Mutating a nanobody against a bacterial metallopeptidase family protein

The target was a bacterial metallopeptidase family protein: MAEGRGERIVATLDLETFTRLAGAIADELPPRLLRDLNGGISVLPGKKRDGKYYLMGEYIEDPVLGKVIFIHYGSFREILGNAPVEEWEEELRETIVHELRHHVESLAGVDDLSVEEEEELAAEEEENGASSG

The starting nanobody, numbered sequentially along its chain: QVQLVESGGGLVQAGGSLRLSCAASGFTGNQIVLYWYRQAPGKEREWVAAILLPGDITEYADSVKGRFTISRDNAKNTVYLQMNSLKPEDTAVYYCYVFNGRDYWGQGTQVTVSA

A model of the two together, with the target as the first chain:
Amino acid sequence: MAEGRGERIVATLDLETFTRLAGAIADELPPRLLRDLNGGISVLPGKKRDGKYYLMGEYIEDPVLGKVIFIHYGSFREILGNAPVEEWEEELRETIVHELRHHVESLAGVDDLSVEEEEELAAEEEENGASSG
Amino acid sequence: QVQLVESGGGLVQAGGSLRLSCAASGFTGNQIVLYWYRQAPGKEREWVAAILLPGDITEYADSVKGRFTISRDNAKNTVYLQMNSLKPEDTAVYYCYVFNGRDYWGQGTQVTVSA
């Protein structure tokens, strides 16, 4: 029994529930941070690797897709598995805010964020799901 | 209004092929992910394949990878699921699904694969 490498772990959140959670988190964020994110936040079902690491999310600027944040559900499943739902939500919020920082910085340049934008990002980065609002 | 209408289900012998269609309209925003799900009798609904519109990035569940192909027809606002090398285990009601502010599910189309 001890060496069950083939055991399946049931993920705490399924894809459709995870997708709804991503939407709810995005709805709670300050609207200014989402300005000009014309590709939105899209949840993709699969996992994505970068070398040894799973990419949880990515920010992309593309001629066809526009400015978009991808969230890789499969990567969350690999990393979190049956972890409590609170850990899933915390990680998802952190991922969205991390990628959103890339978006905001791309619009303004690294050193040109407005004071309001920097304060809003920092608050979201520090609070990790603290009070929805 | 978002509308999702599946079609193309039917009875097919194991090893055969079938193409499902999802006519999809009424979305807001520049991008959506359209998913195919299936639900076998007595089982929980499970994700099968997804396509990002536009850009046509596709992803597949491991159980169907290499056998199923999701695609779209730009002229018809229709997403297809081409199912090849069908197995009895693929028997299910197939649904298309979109999250666009809220959940939208189609009515489903039955696929039955006989041994």
């Amino acid at each position: 029994m001890a060496e069950g490498r083939g055991e399946r772990i049931v993920a705490t959140l399924d894809l459709e529930t995870f997708t709804r959670l991503a939407g709810a988190i995005a709805d709670e964020l300050p609207p200014r941070l989402l300005r000009d994110l014309n590709g939105g936040i899209s949840v993709l079902p699969g996992k994505k690797r970068d070398g040894k690491y799973y990419l949880m999310g990515e920010y992309i600027e593309d001629p066809v897709l526009g400015k978009v944040i991808f969230i890789h559900y499969g990567s969350f499943r690999e990393i979190l598995g049956n972890a409590p739902v609170e850990e899933w939500e915390e990680e998802l919020r952190e991922t969205i805010v991390h990628e959103l920082r890339h978006h905001v910085e791309s619009l303004a340049g690294v050193d040109d964020l407005s004071v309001e934008e920097e304060e809003e990002l920092a608050a979201e980065e520090e609070e990790n799901g603290a009070s929805s609002g | 209004q978002v509308q999702l209408v599946e079609s193309g289900g039917g009875l097919v012998q194991a090893g055969g092929s079938l193409r499902l269609s999802c006519a999809a309209s009424g979305f807001t925003g520049n991008q959506i992910v359209l998913y195919w799900y299936r639900q076998a009798p007595g089982k929980e609904r499970e994700w099968v394949a997804a396509i990002l519109l536009p850009g046509d990035i596709t992803e597949y569940a491991d159980s169907v990878k290499g056998r199923f192909t999701i695609s779209r027809d730009n002229a018809k606002n229709t997403v297809y699921l081409q199912m090849n090398s069908l197995k009895p285990e693929d028997t299910a009601v197939y649904y298309c699904y979109v999250f666009n502010g809220r959940d939208y599910w189609g009515q489903g189309t039955q696929v039955t694969v006989s041994a």

All structures and binding outcomes here are computed predictions, with no experiments behind them.

The first variant changed the binder's Tyr35, in CDR1, to Glu, and this form was predicted to grip the target far less tightly. The tyrosine had rested against the target's Leu15 and Pro45 and hydrogen-bonded to the backbone of its Val43. With glutamate, the binder could not be placed reliably. A charged group probably suits that nonpolar patch poorly, and the starting sequence remained the working design.

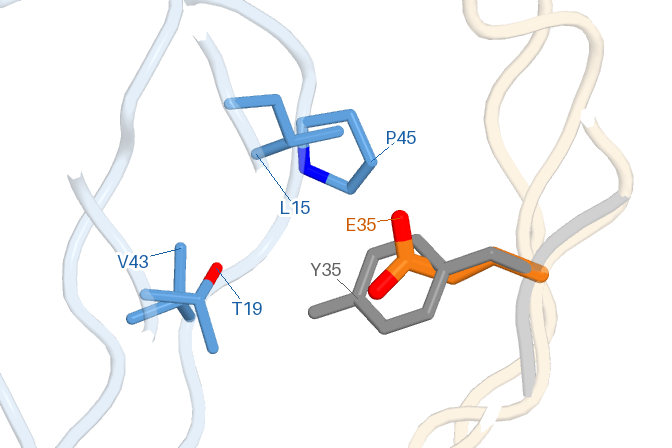
Tyr35 to Glu, laid onto the earlier pose by target Leu15, Thr19, Val43 and Pro45, with the old side chain gray, the new one orange and the target's residues blue. The close-ups each come from a single predicted structure, whose polar contacts are dashed; the text goes by what most predictions agree on, which may be fewer bonds.

Next came Tyr35 to Gly. According to the prediction, this variant bound far worse than the working design, again with no dependable placement. Glycine adds no charge, so the shared problem was probably the loss of tyrosine itself, whose ring covers nonpolar surface while its hydroxyl reaches the target's backbone.

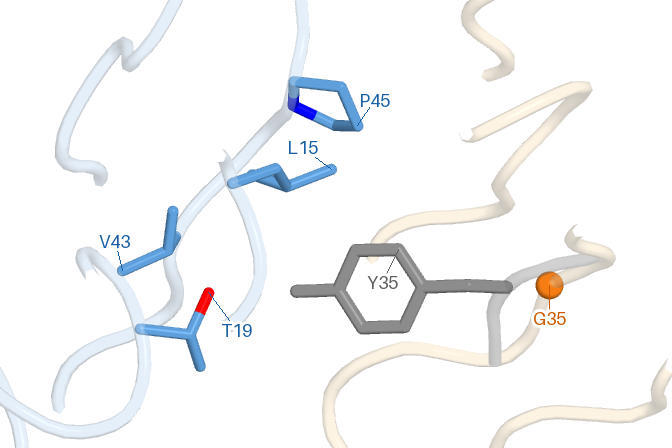
Tyr35 to Gly, laid onto the earlier pose by target Leu15, Thr19, Val43 and Pro45.

The binder bearing two CDR3 mutations, Tyr97 to His and Phe99 to Gly, was expected to stick far worse than the working design. Tyr97 had only grazed the target's Glu16, whereas Phe99 lay across Thr19, Arg20 and Gly23 on the same helix. No convincing complex emerged. Losing the phenyl ring is the likelier cause, but the two mutations were not separated.

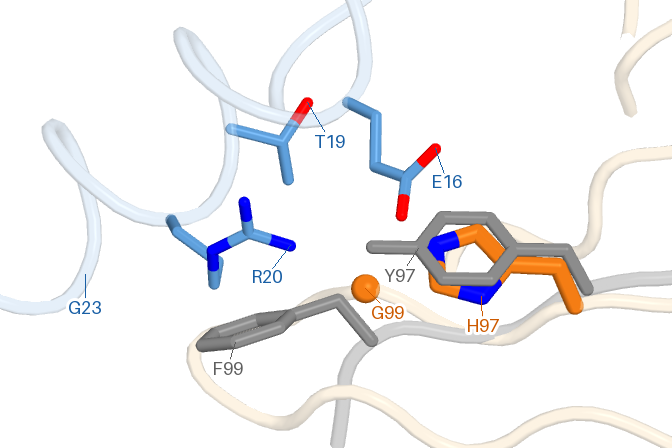
Phe99 to Gly and Tyr97 to His, with target Glu16, Thr19, Arg20 and Gly23.

Our model suggested that Asp103 to Arg, also in CDR3, greatly hindered recognition of the target. The aspartate had formed a salt bridge with the target's Arg20. Arginine would set two positive charges face to face, which may be why the binder's position became uncertain.

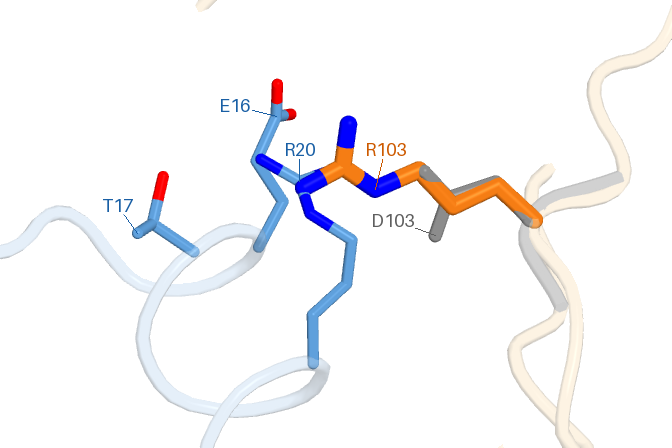
Asp103 to Arg, laid onto the earlier pose by target Glu16, Thr17 and Arg20.

With Asn30 to Leu in CDR1 and Glu59 to Asn in CDR2, the binder's predicted grip was much weaker. Asn30 had hydrogen-bonded to the backbone of the target's Asn38, while Glu59 had touched the target's Pro45 and bonded to its Gly46 backbone. Leucine's side chain cannot form hydrogen bonds, and asparagine has less reach than glutamate. Either could have mattered, and the variant gave no trustworthy arrangement to inspect.

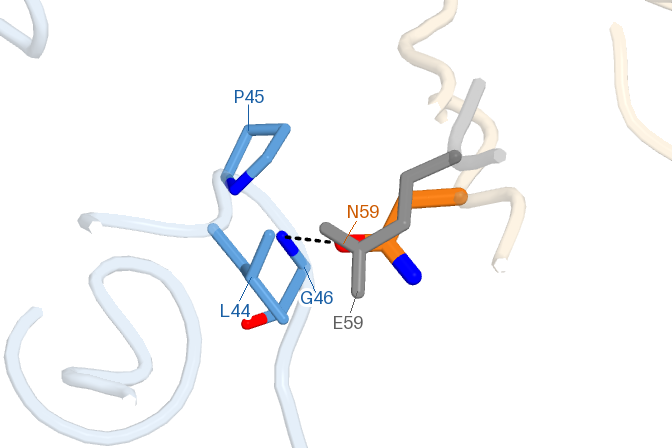
Glu59 to Asn, with target Leu44, Pro45 and Gly46.

The following variant paired Gln31 to Asn, in CDR1, with Glu59 to Trp. By the prediction, it bound about as well as the working design. Like the glutamine, Asn31 hydrogen-bonded to the target's Leu65 backbone, and it turned a simple contact with Gly39 into a backbone hydrogen bond. Trp59 gave up the bond to the target's Gly46 but covered Leu44 as well as Pro45. Elsewhere, binder Pro54 met target Leu65, while binder Ile57 left target Phe70. Gains and losses may have cancelled, and neither mutation was kept.

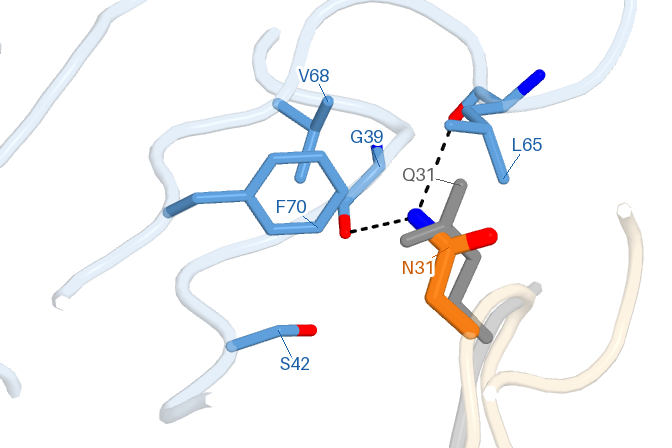
Gln31 to Asn, with target Gly39, Ser42, Leu65, Val68 and Phe70.

The binder carrying Gly55 to Ser, in CDR2, stuck worse than the working design in the prediction. Glycine had brushed the target's Val64 and Leu65. Serine brushed only Leu65, and the binder's Ile57 lost contact with the target's Phe70. A small polar group probably offers little to these greasy side chains.

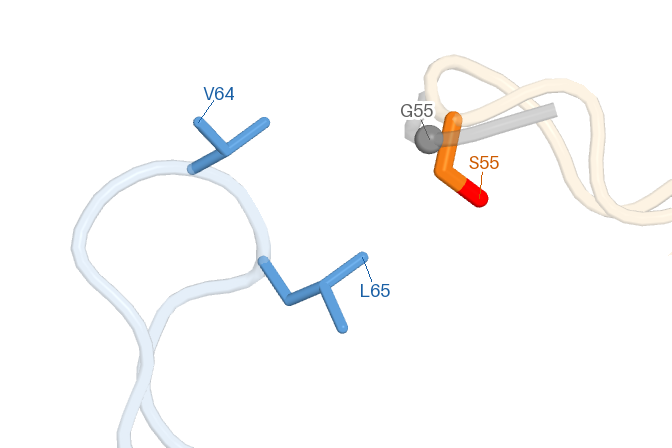
Gly55 to Ser, with target Val64 and Leu65.

Our model indicated that Glu59 to Tyr enhanced recognition, and this variant became the working design. Tyrosine traded the hydrogen bond to the target's Gly46 for a broad contact along Leu44, Pro45 and Gly46, a largely nonpolar stretch that plausibly suits a flat ring. Binder Pro54 also settled against target Leu65. In CDR1, Gln31 moved its backbone-directed hydrogen bond from the target's Leu65 to Gly39, and Asn30 lost its bond to the target's Asn38. The gain came despite binder Glu44 approaching the like-charged target Asp14.

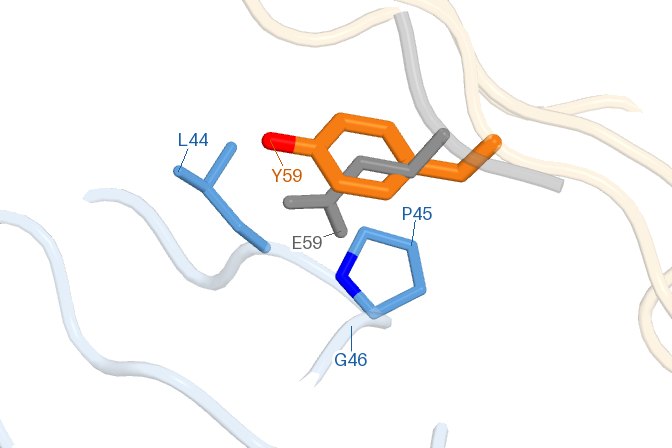
Glu59 to Tyr, with target Leu44, Pro45 and Gly46.

The Gln31 to Lys form was predicted to hold the target far less tightly than the new working design. Glutamine had hydrogen-bonded to the target's Ser42 and Gly39 backbone while touching Val68. Lysine kept the Ser42 bond and spread onto Leu65 and Phe70, but lost the bond to Gly39. Binder Asp103 also drew near the like-charged target Glu16. The wider contact may have come at the price of burying a charge among nonpolar residues, a cost that neutral glutamine and asparagine avoid.

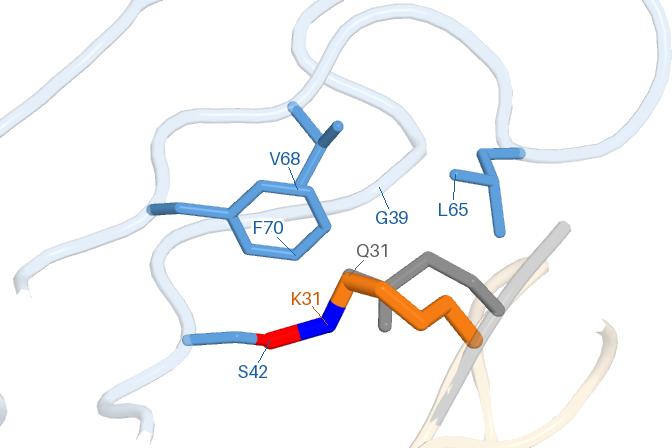
Gln31 to Lys, with target Gly39, Ser42, Leu65, Val68 and Phe70.

Phe99 to Tyr gave a variant that, according to the prediction, bound far worse than the working design. Phenylalanine had been lying against the target's Thr19 and Gly23. Tyrosine kept both and added Arg20, so the contacts do not explain the drop. Perhaps the extra hydroxyl is hard to accommodate against the helix.

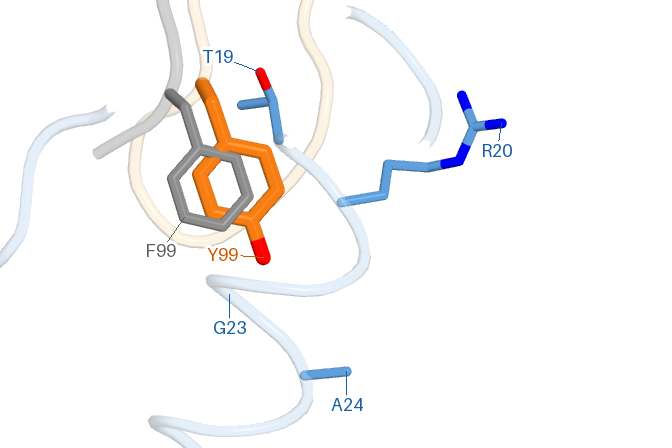
Phe99 to Tyr, with target Thr19, Arg20, Gly23 and Ala24.

The binder bearing Asp103 to Glu was expected to stick better, and it replaced the working design. Glutamate preserved the salt bridge with the target's Arg20, though it made less close-fitting contact with that residue and sat near the target's negative Glu16. The contacts show no obvious gain, but the longer side chain may have reached the arginine more comfortably.

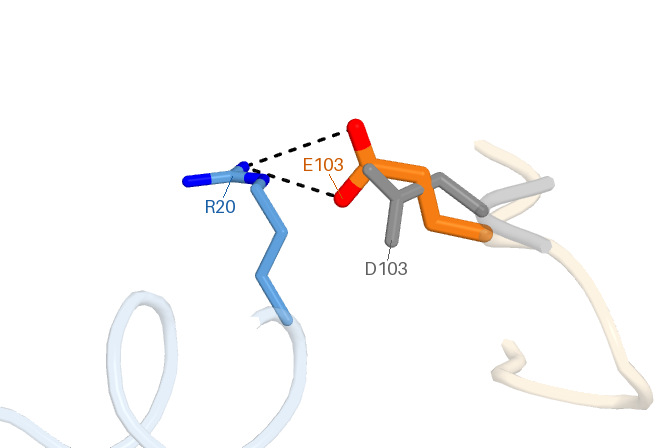
Asp103 to Glu, with target Arg20.

Asn30 to Arg and Gly55 to Val were then made together. Our model suggested that they improved recognition, and both joined the working design. Asn30 had been touching the target's Leu65 and Gly66. Arginine kept these, reached Asn38 and Gly39, and hydrogen-bonded to the backbone of Pro63 and Val64. Gly55 had no consistent partner by this stage, whereas valine leaned on the target's Leu65, a nonpolar pairing that serine could not supply. Binder Glu103 nestled closer to target Arg20, while binder Pro54 and Tyr97 slipped off target Leu65 and Thr19, respectively. This variant alone could not show which mutation helped.

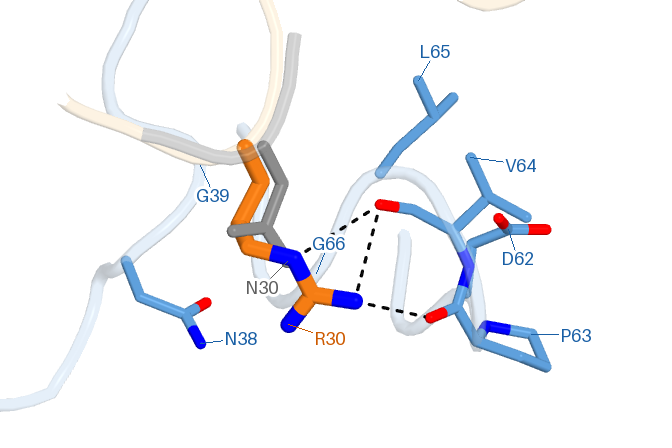
Asn30 to Arg, with target Asn38, Gly39 and the loop from Asp62 to Gly66.

The Arg30 to Asn form, a reversal that left Val55 in place, was predicted to grip about as tightly, so the working design kept arginine. Asparagine lost the hydrogen bond to the target's Pro63, but bonded to Asn38 and the Val64 backbone and still touched Leu65 and Gly66. Either polar residue seemed to serve, which points to Val55 as the main source of the preceding gain.

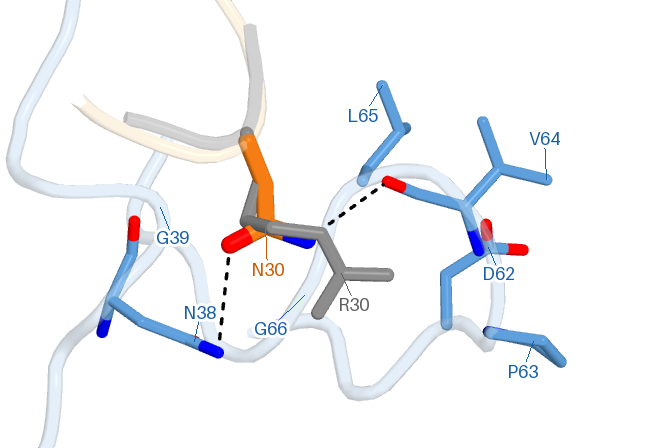
Arg30 to Asn, with target Asn38, Gly39 and the loop from Asp62 to Gly66.

According to the prediction, the Glu103 to Arg variant bound far worse than the working design. The new arginine still touched the target's Arg20, but like charges now met where the salt bridge had been. The binder's framework Arg45 also lost its salt bridge with the target's Glu16. As with the earlier charge reversal here, the inference is that position 103 needs an acid.

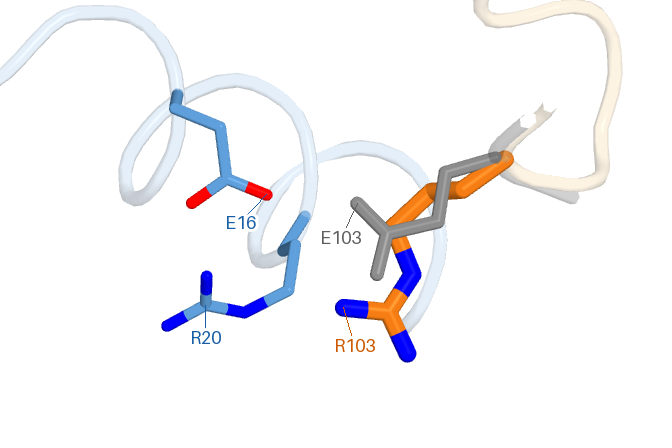
Glu103 to Arg, with target Glu16 and Arg20.

The binder bearing Pro54 to Ala in CDR2 and Tyr97 to Val in CDR3 was computed to stick far worse than the working design. Proline had rested on the target's Val64, while alanine only skimmed Val64 and Leu65. Valine lost the tyrosine's faint contact with the target's Thr19. In CDR1, Gln31 lost its hydrogen bonds to the target's Gly39 and Ser42, and Arg30 came away from that glycine. Either mutated residue may have been supporting the shape of the binding loops.

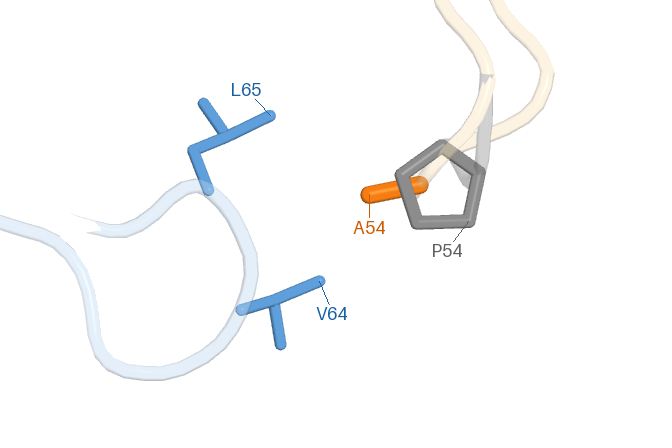
Pro54 to Ala, with target Val64 and Leu65.

The best design overall carried Asn30 to Arg, Gly55 to Val, Glu59 to Tyr and Asp103 to Glu. It was predicted to bind far better than the start, with a confidently modelled interface.

Its sequence was: QVQLVESGGGLVQAGGSLRLSCAASGFTGRQIVLYWYRQAPGKEREWVAAILLPVDITYYADSVKGRFTISRDNAKNTVYLQMNSLKPEDTAVYYCYVFNGREYWGQGTQVTVSA

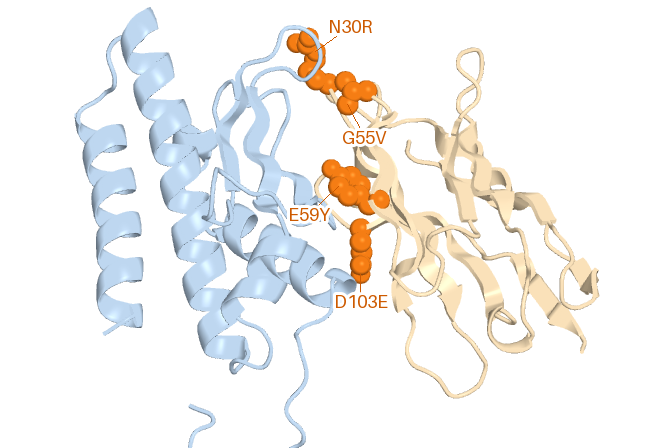
The whole final complex, with the target pale blue, the binder pale orange and the side chains that differ from the start as orange spheres.

The predictions favor aromatic cover for the target's Leu15, Leu44 and Pro45, supplied by the binder's Tyr35, Trp47 and Tyr59. Along the target's helix, they favor phenylalanine at binder position 99 and an acid at 103, preferably glutamate, facing Arg20. The binder's framework Tyr37, Arg45 and Trp105 meet the target's Glu16. At the target's loops, the preference is for a neutral amide at binder position 31, a hydrogen-bonding arginine or asparagine at 30, and nonpolar Pro54 and Val55 against the target's Val64 and Leu65.

The changes to avoid in the binder, on these predictions, are removing the ring at 35, placing a positive charge at 31 or 103, putting serine at 55 or tyrosine at 99, and trimming Pro54 and Tyr97 together.